Researcher: The target is a ParE1/3/4 toxin from Mesorhizobium, possibly a single domain of it. ParE proteins are best known as the toxin halves of bacterial toxin-antitoxin systems.
Target sequence: MAYKVTYRPLAVGDLDRIYDFIALDSAERAFSYVSRIRDHCDKLSEMPERGVPRDDLAPGVRTLSFERRVLIAYRVDHNAVRIVRVFYAGQDFPSEWVES
The binder is a nanobody, numbered here straight along its chain.
Starting binder sequence: QVQLQESGGGLVQPGGSLRLSCAASGSLFRLYDMGWYRQAPGKQREQVATINSDGSTNYADSVKGRFTISRDNAKNTVYLQMNSLKPEDTAVYYCNAKKFRFFSGYIESWGQGTQVTVSS

Here is the predicted structure of the unmutated complex.
């Protein structure tokens, strides 16, 4: 049974900010790039534990990279994958983990 | 959310001119499609002029040739130059800003409005 992939509010905001950053140069490239990030996240529906465990960030968190520039942080619950944060291009992890 | 503040409204005689300004907050101004809308008492708000982030413009038929919309991305400001004003142009004029957001959907902000009155 495939897991349902969902996006938490902070992850939505993270993705919209990645879009906006690229769109200042090219809206077409921004749309294409963020679409590919979404597609990469959606593949977790079939392989929810593919990402690397990162309990050092927060208990139960996993990360999955995209093209060495994007780090997707997520959790796995029952039949769901919850995307909690998305970090872009050398962005430092926050000093305190925040997700919503 | 961009914050918008209109200015430049007032009382003017028919045939006169006014220039409206709308100052916008934030560093993403140039991603926004901007517009001017107006609402006369007892009527629905209507589009007057728009200027997209790429600079393309559109005008209501009732204002073509008389009004000009422009933007200055360095000043985060959009303008409406209104010439050959008629009593029918009397309304509250609102600045509008719209931006695409990939996941959160379309976002829209309105200013508080500025009164334009054209009368003898």
């Amino acid at each position: 049974m495939a897991y349902k992939v969902t996006y938490r509010p902070l992850a939505v905001g993270d993705l919209d900010r990645i879009y906006d950053f690229i769109a200042l140069d090219s809206a077409e490239r921004a749309f294409s790039y963020v679409s590919r990030i979404r597609d990469h996240c959606d593949k977790l529906s079939e392989m929810p534990e593919r990402g690397v465990p990162r309990d050092d960030l927060a208990p139960g968190v996993r990360t999955l990279s995209f093209e060495r520039r994007v780090l997707i942080a997520y959790r796995v619950d029952h039949n769901a994958v919850r995307i909690v944060r998305v970090f872009y291009a050398g962005q430092d992890f926050p000093s305190e983990w925040v997700e919503s | 959310q961009v914050q918008l503040q209109e200015s430049g409204g007032g009382l003017v005689q028919p045939g006169g001119s006014l220039r409206l300004s709308c100052a916008a907050s934030g560093s993403l101004f140039r991603l926004y499609d901007m517009g001017w809308y107006r609402q006369a008492p007892g009527k629905q708000r209507e589009q007057v002029a728009t200027i997209n982030s790429d600079g393309s413009t559109n005008y209501a038929d009732s204002v073509k040739g008389r009004f000009t919309i422009s933007r200055d991305n360095a000043k985060n400001t959009v303008y409406l130059q209104m010439n050959s004003l008629k009593p029918e142009d009397t309304a509250v004029y609102y600045c509008n800003a719209k931006k695409f957001r990939f996941f959160s959907g379309y976002i829209e902000s309105w200013g508080q409005g500025t009164q334009v009155t054209v009368s003898s």
Which part of the toxin does it cover?

Modeller: Mostly a helical surface. The target's V12, L15, D16, Y19, D20, A23, L24, D25, F31, V34, S35 and R38 all lie in helices, and Y7 adds a strand residue. The site is greasy, with acidic spots at D16, D20 and D25. Every structure and every change in binding discussed here is computed; none has been measured at the bench.

Researcher: How does the starting binder sit on that surface?

Modeller: Through two loops. In CDR1, the binder's L28 and L31 rest against the target's D20 and L24, with L31 also reaching A23, while R30 contacts L24 and hydrogen-bonds to its backbone. In CDR3, K99 forms a salt bridge with D20, F100 lies against Y19 and F31, and S104 hydrogen-bonds to D16. F102 covers Y19, F31, V34, S35 and R38; F103 covers Y7, V12, L15 and R38. Both also hydrogen-bond to D16 through their own backbones.

Researcher: Start in CDR1. Label the L31K mutant as gain, loss or neutral with respect to binding.

Modeller: Loss, and a large one by prediction, so the parent sequence stays as it is. L31 nestles against D20, A23 and L24 of the target. With lysine there, the model no longer settles on a confident placement for the residue. A likely reason is that a charged side chain is a poor replacement for a greasy one beside A23 and L24, even with acidic D20 nearby.

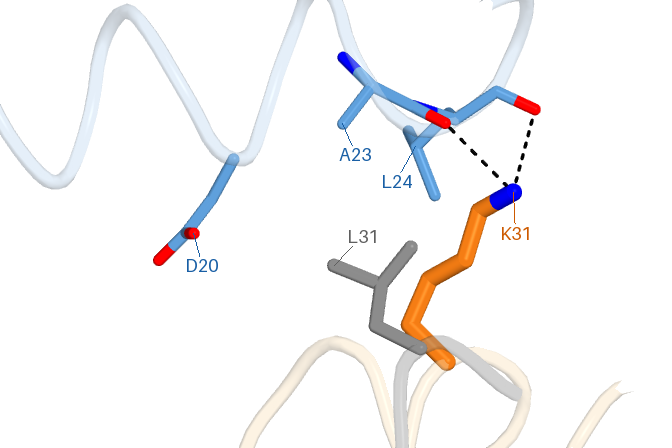
L31K in close-up, with the old side chain in gray, the new one in orange and the target's D20, A23 and L24 in blue. Each close-up shows one of several predicted models, with close polar atoms joined by dashes; the text follows the consensus of the predictions, so the two can differ.

Researcher: Now late CDR3. Tell me plainly whether G105P helps or harms the binder's binding.

Modeller: Helps, according to the prediction, and the mutation is carried into the parent sequence. The contacts don't say why: neither G105 nor P105 keeps a steady contact with the target. Proline is stiffer than glycine, so the mutation may act by steadying the loop, but that is only an inference.

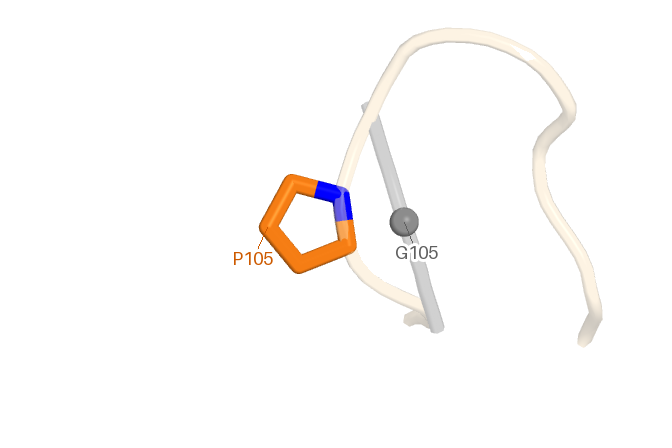
G105P in close-up; no target residue is near enough to be drawn.

Researcher: The next residue along is a tyrosine. I'm worried Y106N might wreck binding. Should I be?

Modeller: No, it is predicted to improve binding, and the parent sequence now carries N106 alongside P105. Again the interface offers no explanation, since neither the tyrosine nor the asparagine holds a steady contact with the toxin. Asparagine is smaller and more polar, but nothing here shows which property matters, if either does.

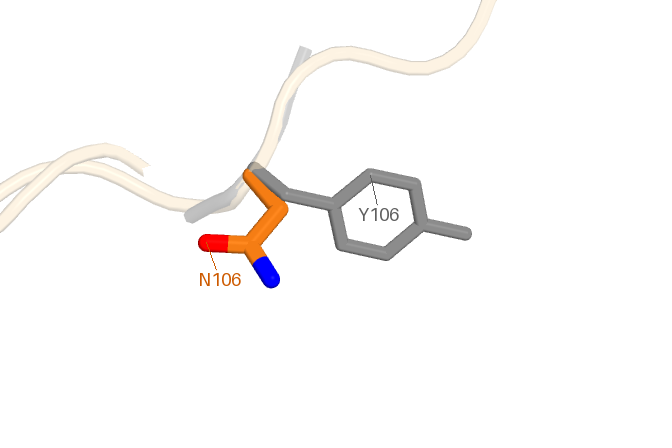
Y106N in close-up; no target residue is near enough to be drawn.

Researcher: Back to CDR1, with a smaller side chain this time. With respect to the target, does the L31T mutant bind more tightly than the parent sequence?

Modeller: No; binding is predicted to be much weaker, and L31 stays. Threonine still touches the target's L24 but gives up D20 and A23. Elsewhere, the binder's L28 loses its contact with L24, and F102 loses Y19. Threonine is shorter and more polar than leucine, so it probably fills this greasy spot less well.

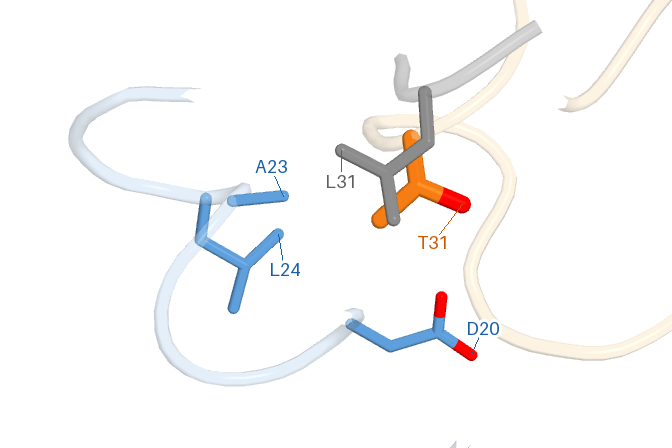
L31T in close-up, with the target's D20, A23 and L24.

Researcher: F102 has the widest reach in CDR3. Is this binder improved by F102L?

Modeller: It appears not; binding is predicted to worsen greatly, and the parent sequence keeps F102. Leucine retains the backbone hydrogen bond to D16 and still meets Y19, F31 and V34, but loses S35 and R38. The neighboring F100 also lets go of F31. There are gains too: F103 now touches D16, and S104 adds a backbone hydrogen bond to it. They don't make up the difference in the prediction, perhaps because leucine is smaller than phenylalanine and lacks its flat ring.

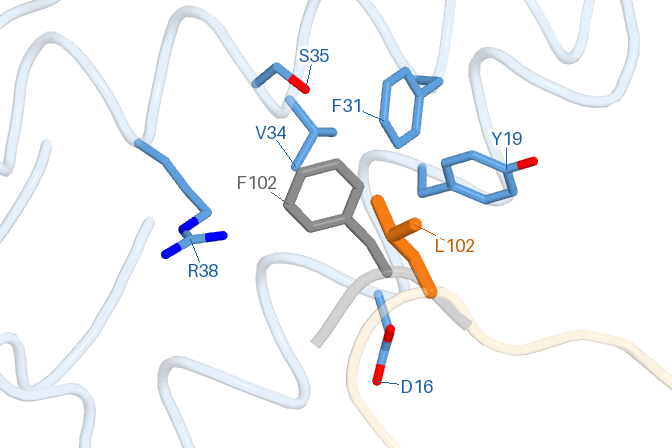
F102L in close-up, with the target's D16, Y19, F31, V34, S35 and R38.

Researcher: K98 sits near the start of CDR3. Determine whether binding rises after K98P.

Modeller: No, it is predicted to fall, and by a lot, so K98 remains. The lysine has no steady contact with the toxin, so no lost contact accounts for this. With proline, the model can't place the residue confidently at all. Proline restricts the backbone, which may disturb the loop here, whereas the same residue is favored at 105. Its effect seems to depend on where in the loop it falls.

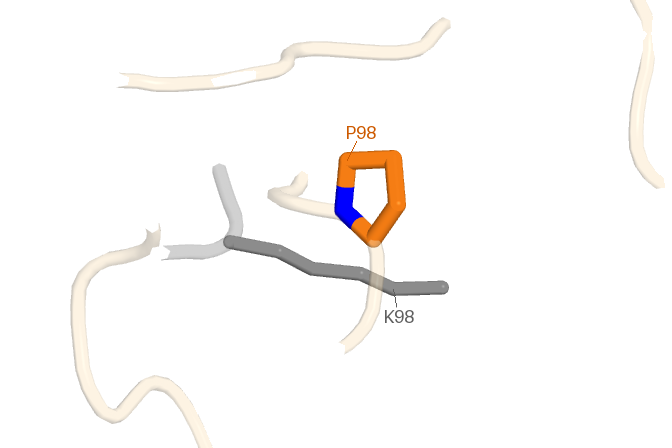
K98P in close-up, laid onto the earlier design's pose, with no target residue near enough to be drawn.

Researcher: S104 is one of the residues holding D16. Label the S104Y mutant as gain, loss or neutral with respect to binding.

Modeller: Loss, by prediction, though not among the largest, and the parent sequence keeps its serine. S104 hydrogen-bonds to D16; Y104 drops that bond and lies against V12 instead. Two neighbors also suffer: F102 loses Y19, and F103 loses its backbone hydrogen bond to D16. The bulk of tyrosine is a plausible cause, since serine is far smaller.

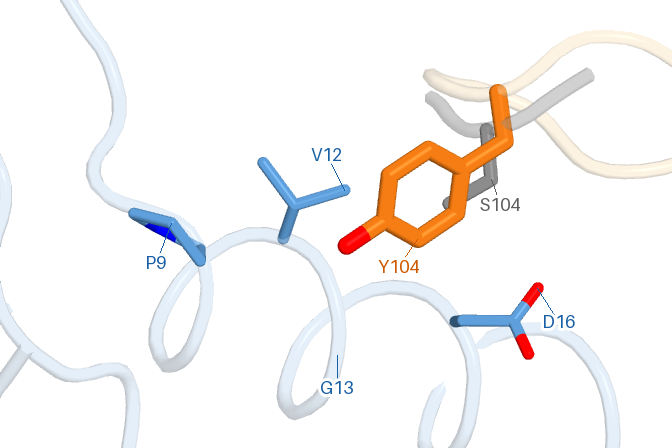
S104Y in close-up, with the target's P9, V12, G13 and D16.

Researcher: On to F100, which lies against two aromatic residues. Tell me plainly whether F100L helps or harms the binder's binding.

Modeller: Harms, with a large predicted loss, so F100 stays. The phenylalanine rests firmly against the target's Y19 and F31. Leucine only grazes Y19 and D20 and leaves F31 altogether. It is still greasy, so hydrophobicity alone doesn't seem to be enough; the size and aromatic ring of phenylalanine probably count beside Y19 and F31.

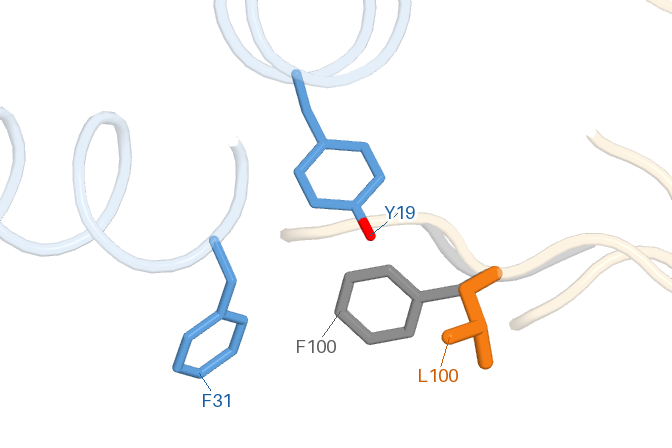
F100L in close-up, with the target's Y19 and F31.

Researcher: The same swap can be tried at F103. I'm worried F103L might wreck binding. Should I be?

Modeller: No, it seems to leave binding about where it was, at least in the prediction. With no gain, the parent sequence keeps F103. Leucine still covers V12 and L15 and keeps the backbone hydrogen bond to D16, but no longer reaches Y7 or R38. Meanwhile S104 picks up a backbone hydrogen bond to D16. The losses and the gain may roughly cancel. This spot appears to tolerate a greasy side chain without a ring.

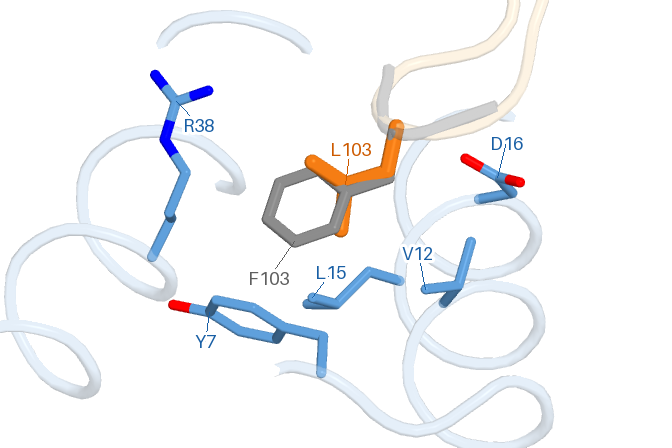
F103L in close-up, with the target's Y7, V12, L15, D16 and R38.

Researcher: What about a polar residue at 100? With respect to the target, does the F100Q mutant bind more tightly than the parent sequence?

Modeller: No; binding is predicted to be far weaker, and F100 is retained. Glutamine ends up much as leucine does at this position, with only slight contact to Y19 and D20 and none to F31. It is polar as well as ringless, so it likely offers little to the aromatic pair that phenylalanine covers.

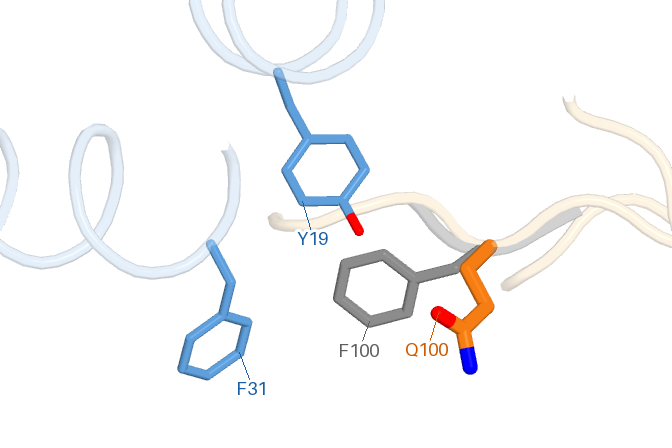
F100Q in close-up, with the target's Y19 and F31.

Researcher: Position 104 again, with a side chain closer to serine in size. Is this binder improved by S104D?

Modeller: It appears not; binding is expected to worsen, though less drastically than with F100Q. The parent sequence holds on to S104. The aspartate loses serine's hydrogen bond to D16 and touches V12 instead, while F102 loses its contact with Y19. The likely trouble is charge: D104 puts a second negative group close to the target's D16, and like charges repel.

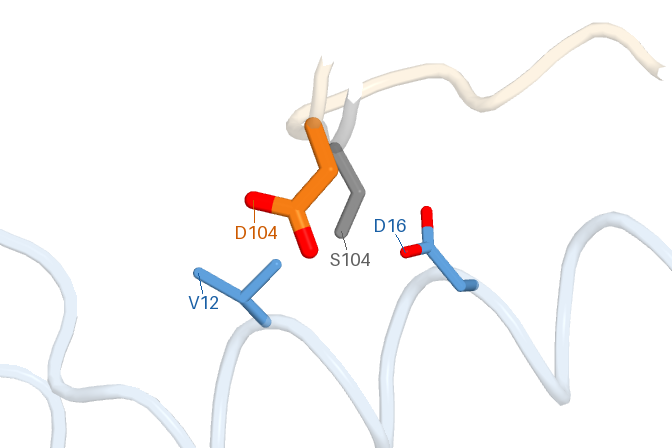
S104D in close-up, with the target's V12 and D16.

Researcher: Here is a mutation that keeps the charge. Determine whether binding rises after R30K.

Modeller: No, it stays roughly flat in the prediction, so the parent sequence keeps R30. Lysine preserves the hydrogen bond to the backbone of L24 but gives up arginine's broader contact with that residue. Elsewhere, S104 gains a backbone hydrogen bond to D16. Both side chains are long and positively charged, which probably explains why one can stand in for the other.

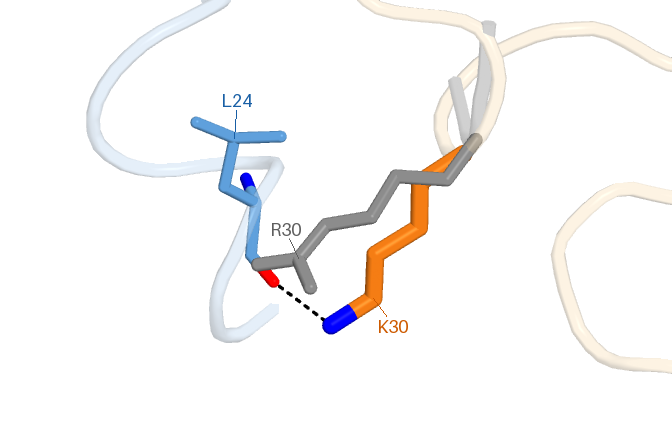
R30K in close-up, with the target's L24.

Researcher: R101 sits between two phenylalanines in CDR3. Label the R101G mutant as gain, loss or neutral with respect to binding.

Modeller: Loss, and a large one by prediction; R101 stays. The listed contacts don't explain it, because both arginine and glycine make only a marginal contact with D16. Glycine does remove a long, positively charged side chain near that acidic residue, which could matter, but this is a guess.

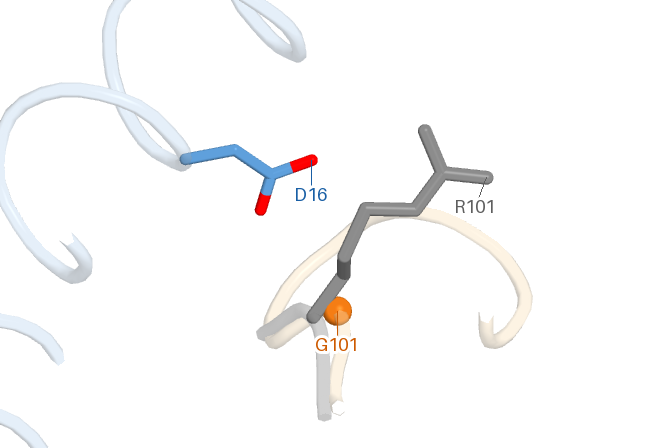
R101G in close-up, with the target's D16.

Researcher: K99 holds the salt bridge to D20. Tell me plainly whether K99N helps or harms the binder's binding.

Modeller: Harms, with a severe predicted loss, so the parent sequence keeps K99. Asparagine carries no charge, so it can't form the salt bridge, and the model finds no confident placement for it. Losing the lysine's positive charge opposite D20 is the natural explanation.

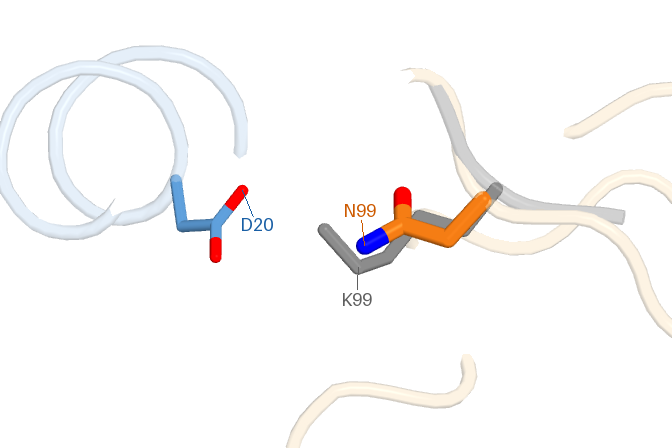
K99N in close-up, with the target's D20.

Researcher: L31 has been tried as lysine and threonine, but not as an aromatic. I'm worried L31Y might wreck binding. Should I be?

Modeller: Yes, binding is predicted to worsen greatly, and L31 stays. Tyrosine still meets D20 and L24 but loses A23. The rest of CDR1 suffers as well: L28 loses both D20 and L24, and R30 loses its hydrogen bond to the backbone of L24. Tyrosine is bulkier than leucine and may crowd its neighbors.

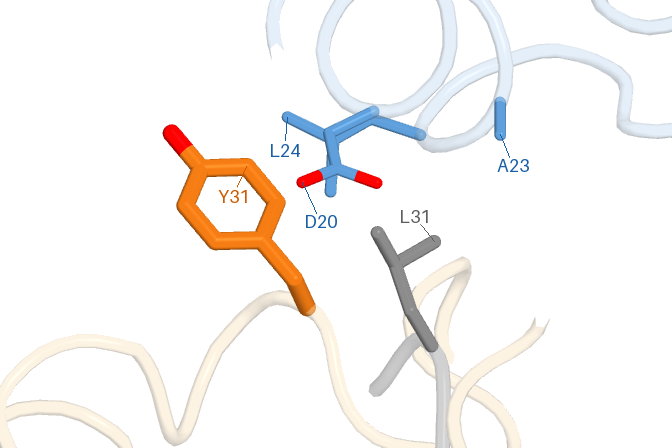
L31Y in close-up, with the target's D20, A23 and L24.

Researcher: Return to F103, where leucine made little difference. With respect to the target, does the F103M mutant bind more tightly than the parent sequence?

Modeller: Yes, it is predicted to bind more tightly, and M103 joins the parent sequence. Methionine keeps Y7, V12, L15 and the backbone hydrogen bond to D16, giving up only R38. S104 gains a backbone hydrogen bond to D16, but that also happens with F103L, so it can't be what separates the two. The clearer difference is Y7, which methionine holds and leucine loses, perhaps because methionine is longer.

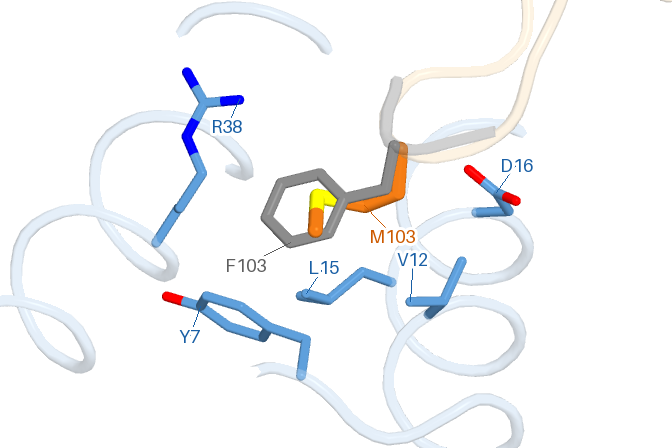
F103M in close-up, with the target's Y7, V12, L15, D16 and R38.

Researcher: So where does that leave the design?

Modeller: The parent sequence after F103M is the overall best, and it differs from the start by F103M/G105P/Y106N. It is predicted to bind far better than the starting binder, with a confidently modelled interface.
Final binder sequence: QVQLQESGGGLVQPGGSLRLSCAASGSLFRLYDMGWYRQAPGKQREQVATINSDGSTNYADSVKGRFTISRDNAKNTVYLQMNSLKPEDTAVYYCNAKKFRFMSPNIESWGQGTQVTVSS

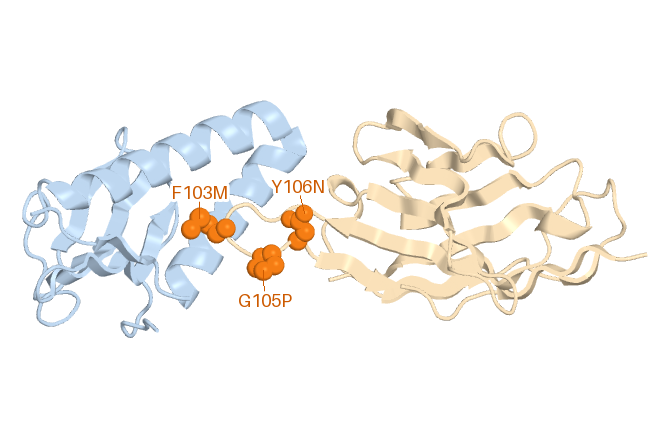
The whole final complex, with the target in pale blue, the binder in pale orange and the side chains that differ from the start as orange spheres.

Researcher: What does this target want from a binder?

Modeller: The predictions favor a greasy CDR1 contact, an aromatic core in CDR3 and well-placed charge. At 31, leucine suits D20, A23 and L24; lysine, threonine and tyrosine all fare much worse. At 30, a long positive side chain that can reach the backbone of L24 seems to be enough, whether arginine or lysine.

In CDR3, K99 should stay positive to pair with D20, though asparagine is the only alternative tried. F100 and F102 are best left as phenylalanine: leucine fails at both, and glutamine fails at 100. Position 103 is more forgiving, with methionine favored and leucine about equal to phenylalanine. At 104, a small, uncharged side chain that can hydrogen-bond to D16 is favored over bulky tyrosine or negative aspartate.

Some lessons lie outside the direct contacts. Proline at 105 and asparagine at 106 each help when added singly, while proline at 98 and glycine at 101 are best avoided, all for reasons the contacts leave open. Whether any of these binders really holds the toxin remains unknown.